# Mutating a nanobody against a DUF7352 protein

Target, a DUF7352 domain-containing protein from Rhodococcus: MTIRTRVHRTEIPITDETVQTLRGYRRAIAVAPSRRAPTECLEVWYECADIDEDMTVRFHVHGTGHPFTHDRINAPHVGTVFTHDSQLVWHVYAEYPVSEALQ

Starting nanobody, numbered sequentially along the chain: EVQLVESGGGVVQPGGSLRLSCVASRIIVSSRYMAWYRQTPGNQRDWLATISSNGRLAYADSVKGRFTVSRDNAKNTVYLQMNSLRPEDTALYYCRDIMKSYWGQGTLVTVSS

Predicted starting complex, target first:
Amino acid sequence: MTIRTRVHRTEIPITDETVQTLRGYRRAIAVAPSRRAPTECLEVWYECADIDEDMTVRFHVHGTGHPFTHDRINAPHVGTVFTHDSQLVWHVYAEYPVSEALQ
Amino acid sequence: EVQLVESGGGVVQPGGSLRLSCVASRIIVSSRYMAWYRQTPGNQRDWLATISSNGRLAYADSVKGRFTVSRDNAKNTVYLQMNSLRPEDTALYYCRDIMKSYWGQGTLVTVSS
């Protein structure tokens, strides 16, 4: 029996930290300004497995030139996006997921 | 708790000027992406201007050249200087801390002859 994998999409606000619960989440692979609300949100695409396991994922949105307040050993870079008529630049990181069952 | 309090709205004739103020509590505006938005009834809030912590400024095309965002760090206050006002600038104006999504209650600007 083979577990299927696919790409799903979620939306996060343009805020420095967002926590989401995403079923089967494995890793974020792309980020872009939200097509719905480009001055308020980003769209994030992620790989996930078709399994009945909820994963907690913490996303960080960081502006160019700002000092980091947390280490990034556990938060790989996902992408860099331009919003607000390409005048603001955000660097997006996603922490390695944590299974809800292991909490 | 964080509060953003806008003031300076009022009634002004076309071609006039107003300066809006946004006084912040429990955040330091100089370390934030502070922005101005406006809203007319039945519509989403429109982004107007942003001042980043580095002092870098950004403006929507609809207000570029007429509006200026600035801040006074000693007063923990962000300003929006609005010049050459037009009837279509009539709206409720909001201050926002983008990265925390904190909003003020808004200040009303009416531009009419």

None of these nanobodies was made or assayed, so all structures and binding effects are predictions.

## Step 1: Met99Gly

The Met99Gly variant was predicted to bind more weakly than the starting nanobody, the first working design. In CDR3, Met99 had lain against target Ile14, Thr15, Asp16, Val61 and Trp90. Glycine kept the backbone hydrogen bond to Asp16 but lost this packing. Binder Arg32 gained a salt bridge to Asp16 and binder Ile98 reached Trp90, apparently without replacing methionine's hydrophobic bulk.

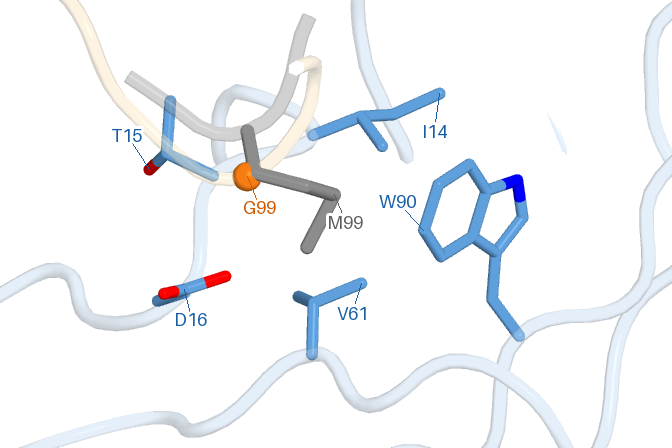
Met99Gly beside target Ile14, Thr15, Asp16, Val61 and Trp90, with the old side chain gray, the new orange and target residues blue. Only one of the repeated predictions is pictured each time, with dashes for its possible hydrogen bonds; the text follows the consensus of the predictions, so the two can differ.

## Step 2: Ala58Glu

Ala58Glu loosened the predicted hold on the target, relative to the working design. Ala58, in CDR2, had rested against target Gln87, whereas the variant could not be placed reliably. A longer, charged side chain may have been hard to accommodate so near the target strand.

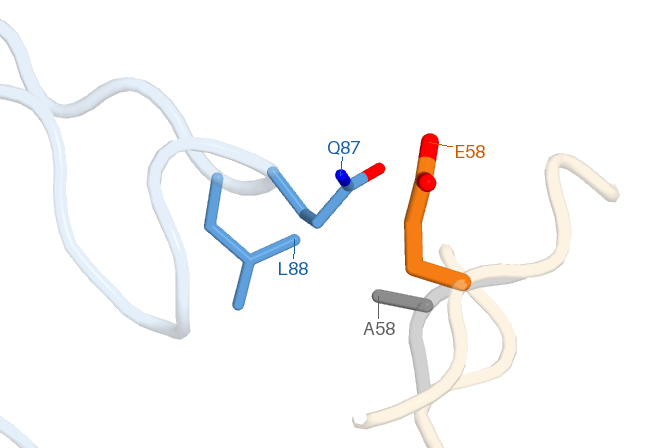
Ala58Glu with target Gln87 and Leu88.

## Step 3: Thr50Asp

Incorporating Thr50Asp reduced the computed affinity. Thr50 of CDR2 had contacted target Leu88, and with aspartate the binding arrangement became uncertain. Threonine offers leucine a methyl group, while a carboxylate would probably shed water there without finding a polar partner.

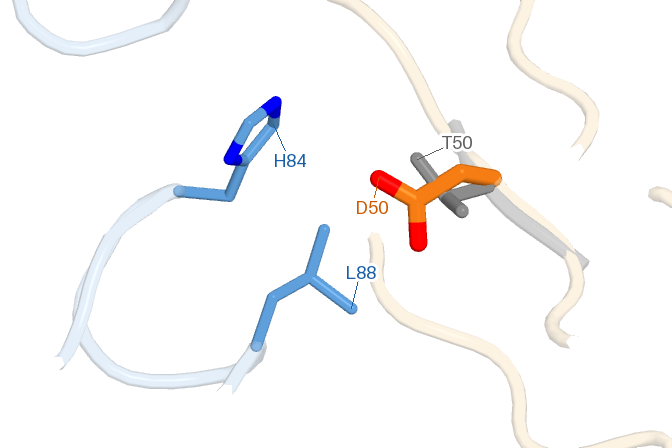
Thr50Asp near target His84 and Leu88, with the variant laid onto the earlier design's pose.

## Step 4: Met99Tyr

Met99Tyr was expected to weaken binding greatly. No dependable complex emerged to compare with methionine's packing. Flexible methionine could mold itself to target Ile14, Val61 and Trp90, and a broad, rigid ring perhaps could not. The working design stayed unchanged.

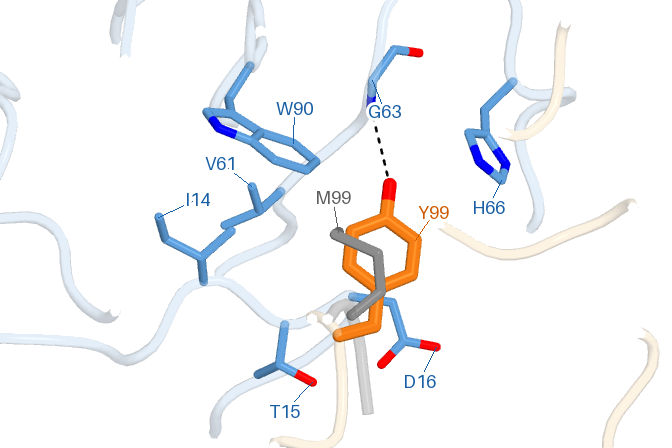
Met99Tyr with target Ile14, Thr15, Asp16, Val61, Gly63, His66 and Trp90.

## Step 5: Leu57His + Ala58Pro

Leu57His + Ala58Pro seemed to enhance affinity in the model, and both mutations entered the working design. His57, like leucine, only grazed target Gln87. Pro58 kept alanine's contact with Gln87 and added target His84 and Leu88. Binder Arg56 also settled against Gln87, and binder Lys64 formed a salt bridge with target Asp85. Proline's compact ring plausibly suited this surface, but this step alone could not divide the credit.

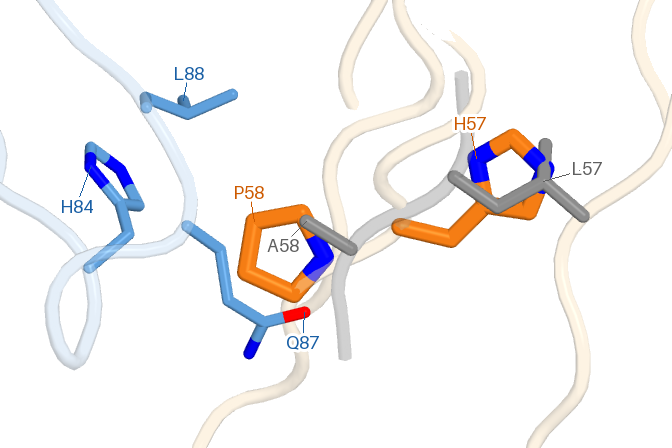
Leu57His + Ala58Pro with target His84, Gln87 and Leu88.

## Step 6: Tyr33Phe + Ser101Thr

The Tyr33Phe + Ser101Thr variant, set against the working design, was a far weaker predicted binder. Phe33, in CDR1, retained target Gly63, His66 and Trp90 but lost Leu88. Thr101, in CDR3, lost serine's faint contact with target Thr15. In the binder's framework, Tyr37 gave up its hydrogen bond and packing with target Glu40, and Trp47 left target Thr39, although binder Arg32 gained a salt bridge to target Asp16. These scattered changes suggested a shifted interface, attributable to neither mutation alone.

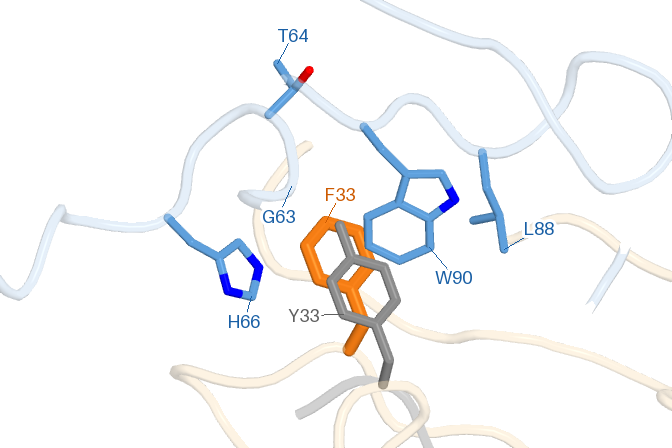
Tyr33Phe with target Gly63, Thr64, His66, Leu88 and Trp90.

## Step 7: Asn54Thr

Asn54Thr left the modelled hold on the target much looser. Asn54, in CDR2, had brushed target Gln87, and threonine instead brushed target Thr64 and Gly65. Three binder contacts with the target disappeared: Arg56 with Gln87, Pro58 with His84, and the Lys64 salt bridge with Asp85. The short, branched side chain may have disturbed CDR2 while offering little packing in return.

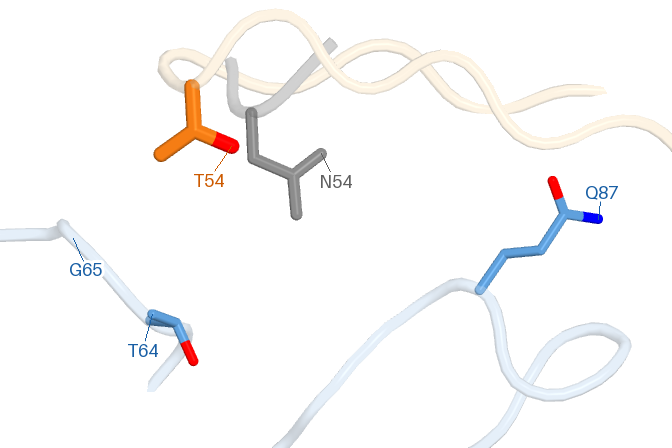
Asn54Thr with target Thr64, Gly65 and Gln87.

## Step 8: Asn54Phe

Incorporating Asn54Phe boosted predicted affinity, and the working design kept it. Where asparagine had made only a glancing contact with target Gln87, phenylalanine lay against Gly65 and His66 in a target loop. Glycine leaves its backbone open to a flat ring, and histidine offers an aromatic partner. Phenylalanine's greater reach and surface probably set it apart from threonine.

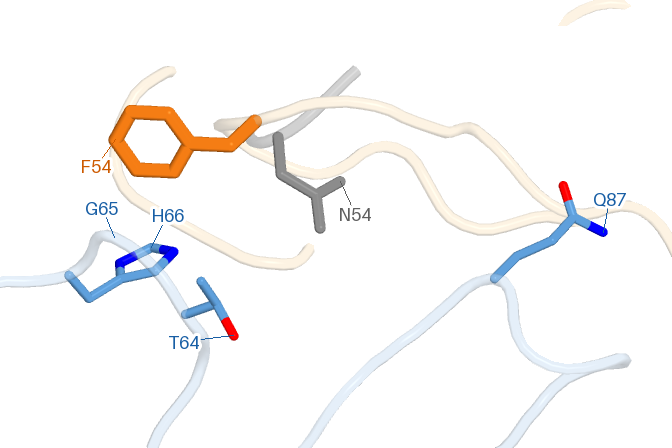
Asn54Phe with target Thr64, Gly65, His66 and Gln87.

## Step 9: Arg56Gln

Arg56Gln was expected to weaken binding. Both side chains at this CDR2 position leaned on target Gln87, so the contacts did not explain the loss. Arginine's length or charge may have helped, and it was retained.

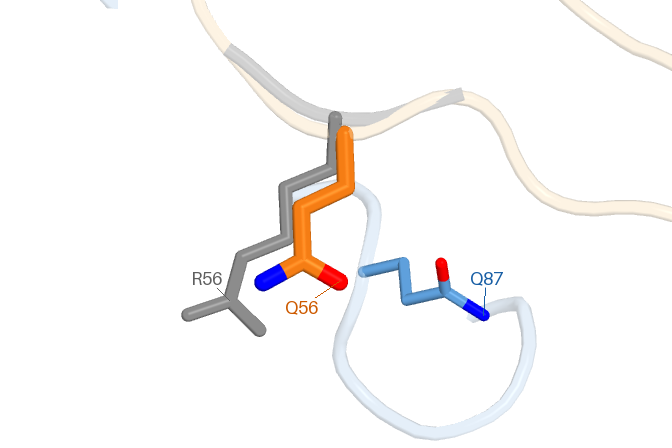
Arg56Gln with target Gln87.

## Step 10: Pro58Ala

Pro58Ala seemed to diminish computed affinity. Alanine still met target Gln87 and Leu88 but fell short of His84. Binder Tyr59 gained a backbone hydrogen bond to Gln87, while binder Met99 lost target Ile14. Because His57 remained, this reversal isolated a contribution from proline, probably through fuller packing or a stiffer backbone.

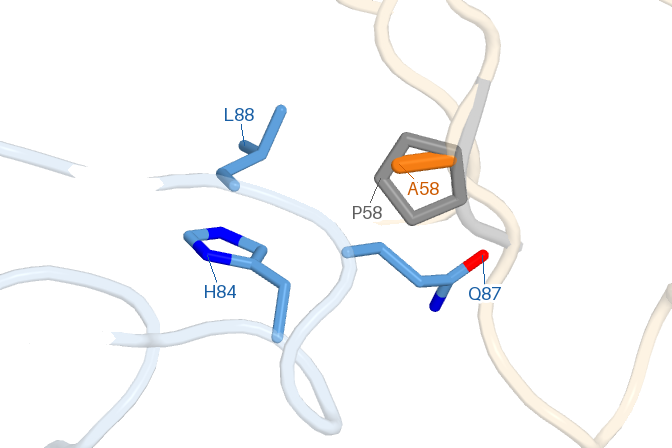
Pro58Ala with target His84, Gln87 and Leu88.

## Step 11: Ile98Val

The Ile98Val variant was a stronger predicted binder than the working design and replaced it. Both residues at this CDR3 position only skimmed target Ile14 and Thr15, leaving the gain unexplained by contacts. Valine keeps isoleucine's branching with one carbon fewer, which may have let the loop settle more comfortably.

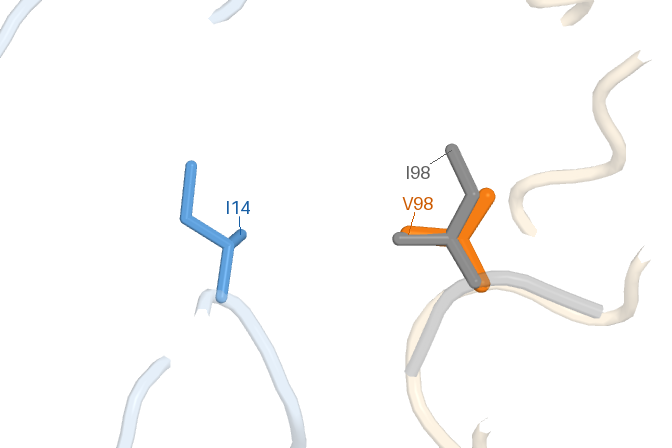
Ile98Val with target Ile14.

## Step 12: Val98Gly

Val98Gly left the predicted hold far looser. Glycine kept a faint contact with target Ile14 and lost Thr15, while binder Arg32 gained a salt bridge to target Asp16. Such small changes hardly accounted for the drop. Removing the side chain may have made CDR3 too flexible beside Met99.

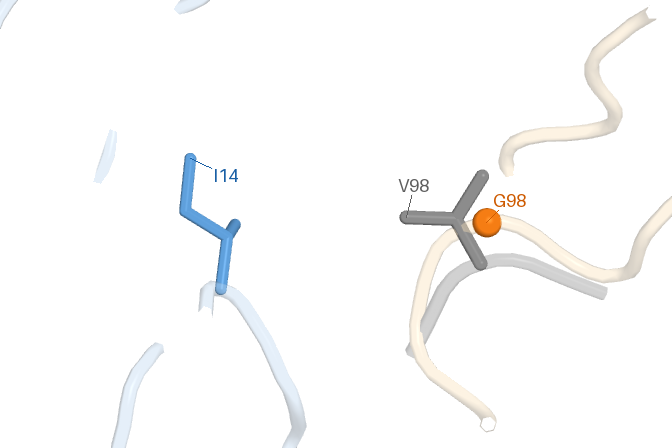
Val98Gly with target Ile14.

## Step 13: Ser53Val + Arg56Tyr

Incorporating Ser53Val + Arg56Tyr reduced modelled affinity. In CDR2, Val53 pressed on target His66, which serine had only grazed, and Tyr56 met target Gln87 as arginine had. However, binder Ser31 lost its backbone hydrogen bond to His66. Added packing may have displaced that bond, though either mutation could have caused the decline.

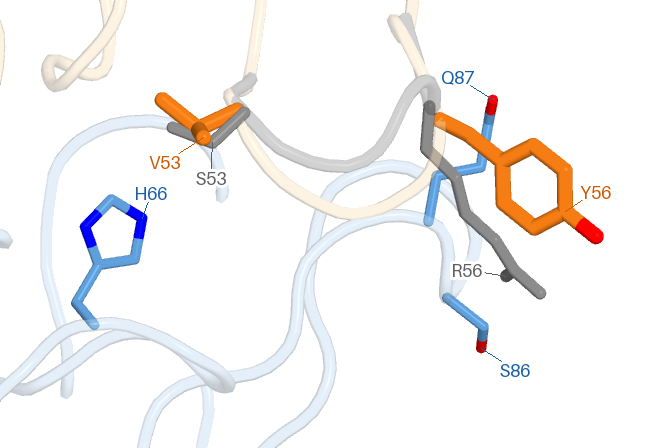
Ser53Val + Arg56Tyr with target His66, Ser86 and Gln87.

## Step 14: Tyr33Arg

Tyr33Arg was expected to weaken binding severely. Tyrosine had covered target Gly63, His66 and Trp90, whereas the arginine variant found no trustworthy placement. A flexible, charged chain was probably a poor substitute for a ring on this largely aromatic patch.

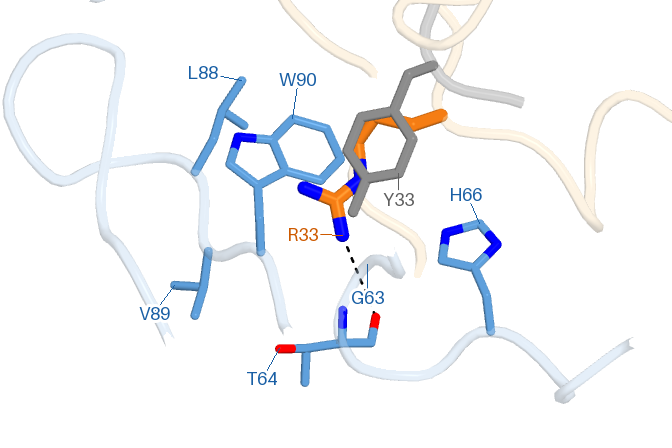
Tyr33Arg with target Gly63, Thr64, His66, Leu88, Val89 and Trp90.

## Step 15: Ser53Asp

Ser53Asp seemed to diminish affinity in the model. Aspartate traded serine's light contact with target His66 for packing against target Thr64. It gained no salt bridge, so the cost of partly burying a charge may have outweighed the closer contact.

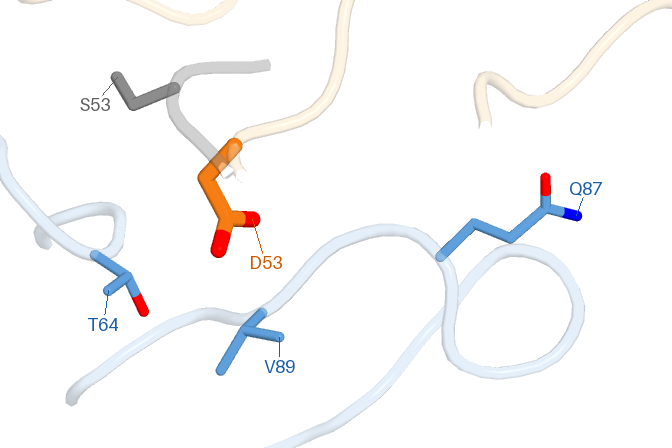
Ser53Asp with target Thr64, Gln87 and Val89, the old binder laid onto the new pose.

## Step 16: Pro58Ile

The Pro58Ile variant was predicted to bind far more weakly than the working design. Isoleucine met the same target residues as proline: His84, Gln87 and Leu88. Elsewhere, binder Tyr37 gained a hydrogen bond to the target Thr39 backbone, and binder Ser53 replaced Ser31 in hydrogen bonding to target His66. Binder Thr50 lost target Leu88, and binder Met99 lost target Ile14. The bulkier residue may have nudged the whole nanobody out of position.

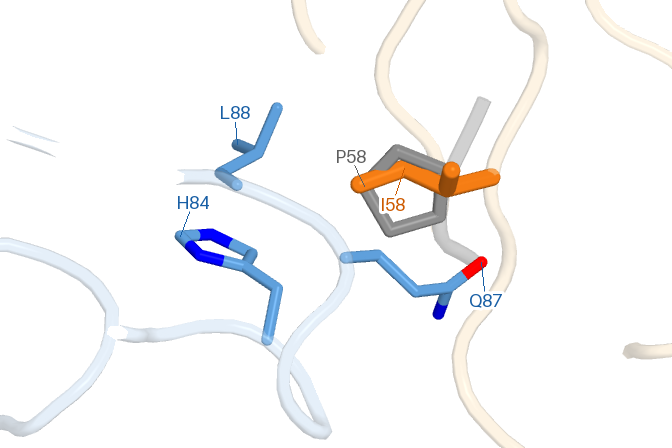
Pro58Ile with target His84, Gln87 and Leu88.

## Step 17: His57Phe

His57Phe left the predicted hold about as it was, and the working design kept histidine. Either ring made only marginal contact with target Gln87, so the change in polarity probably had little to act on.

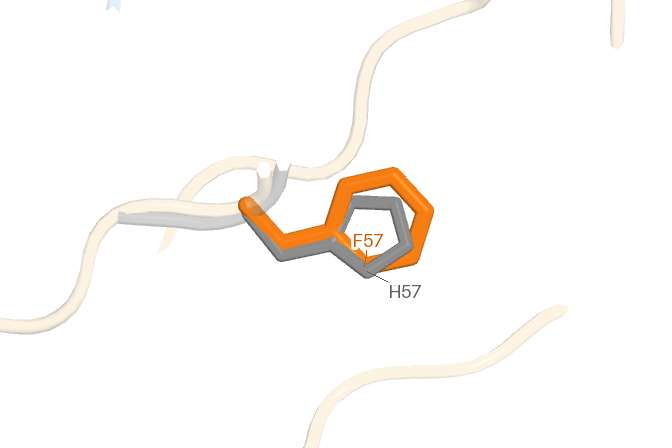
His57Phe, with no target residue close enough to be drawn.

## Step 18: Met99Asn

Incorporating Met99Asn sharply reduced computed affinity. Methionine had spanned target Ile14, Thr15, Asp16, Val61 and Trp90, but the asparagine complex could not be modelled with confidence. A short polar amide probably neither filled this site nor suited its hydrophobic side chains.

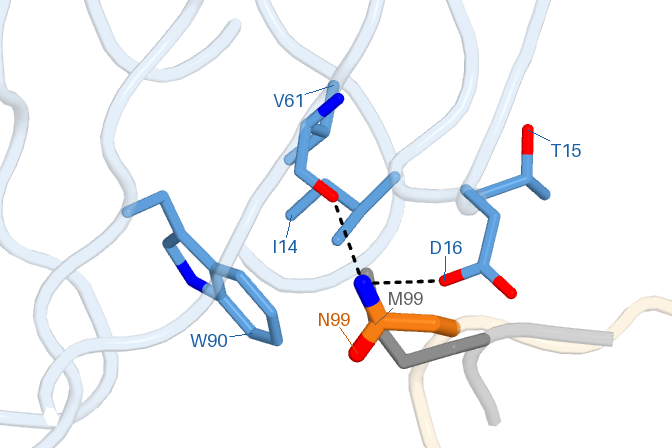
Met99Asn with target Ile14, Thr15, Asp16, Val61 and Trp90.

## The final design

The best design, reached in step 11, carried Asn54Phe + Leu57His + Ala58Pro + Ile98Val. It was predicted to bind far better than the starting nanobody, with a confidently modelled interface.

Final sequence: EVQLVESGGGVVQPGGSLRLSCVASRIIVSSRYMAWYRQTPGNQRDWLATISSFGRHPYADSVKGRFTVSRDNAKNTVYLQMNSLRPEDTALYYCRDVMKSYWGQGTLVTVSS

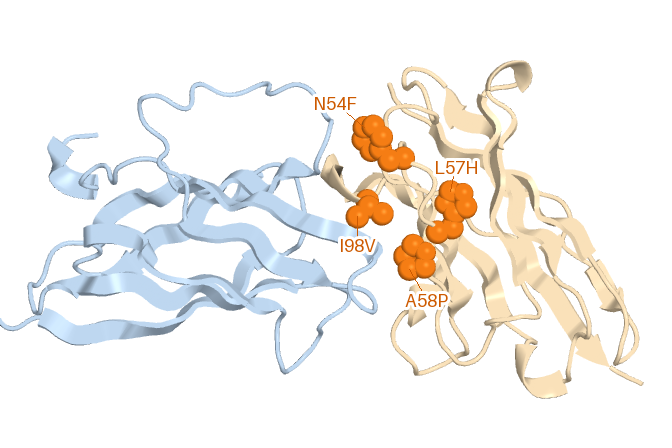
The whole final complex, with the target pale blue, the binder pale orange and side chains differing from the start as orange spheres.

## What the target wanted from a binder

The predictions favored shape-matched packing in three areas. Target Ile14, Val61 and Trp90 suited a flexible hydrophobic chain, binder Met99, supported by a modestly sized Val98. Target Gly63, Gly65 and His66 suited the aromatic rings of binder Tyr33 and Phe54, with a small serine at binder position 53. Target His84, Gln87 and Leu88 suited a compact Pro58 in the binder, flanked by Thr50 and Arg56, while position 57 tolerated either ring.

Other contacts persisted in the final model without being tested by mutation. Binder Arg96 and Lys100 formed salt bridges with target Glu40 and Asp16, respectively. Binder Tyr37 hydrogen bonded to Glu40, and binder Trp47 covered target Thr39 and His84.

The predictions disfavored charges introduced at binder positions 33, 50, 53 and 58, glycine at 98, threonine at 54, glutamine at 56, and every replacement tried for Met99. Extra bulk was no general remedy: a larger side chain was favored as phenylalanine at 54, where it reached fresh target surface, but disfavored as isoleucine at 58, where proline already made the same contacts.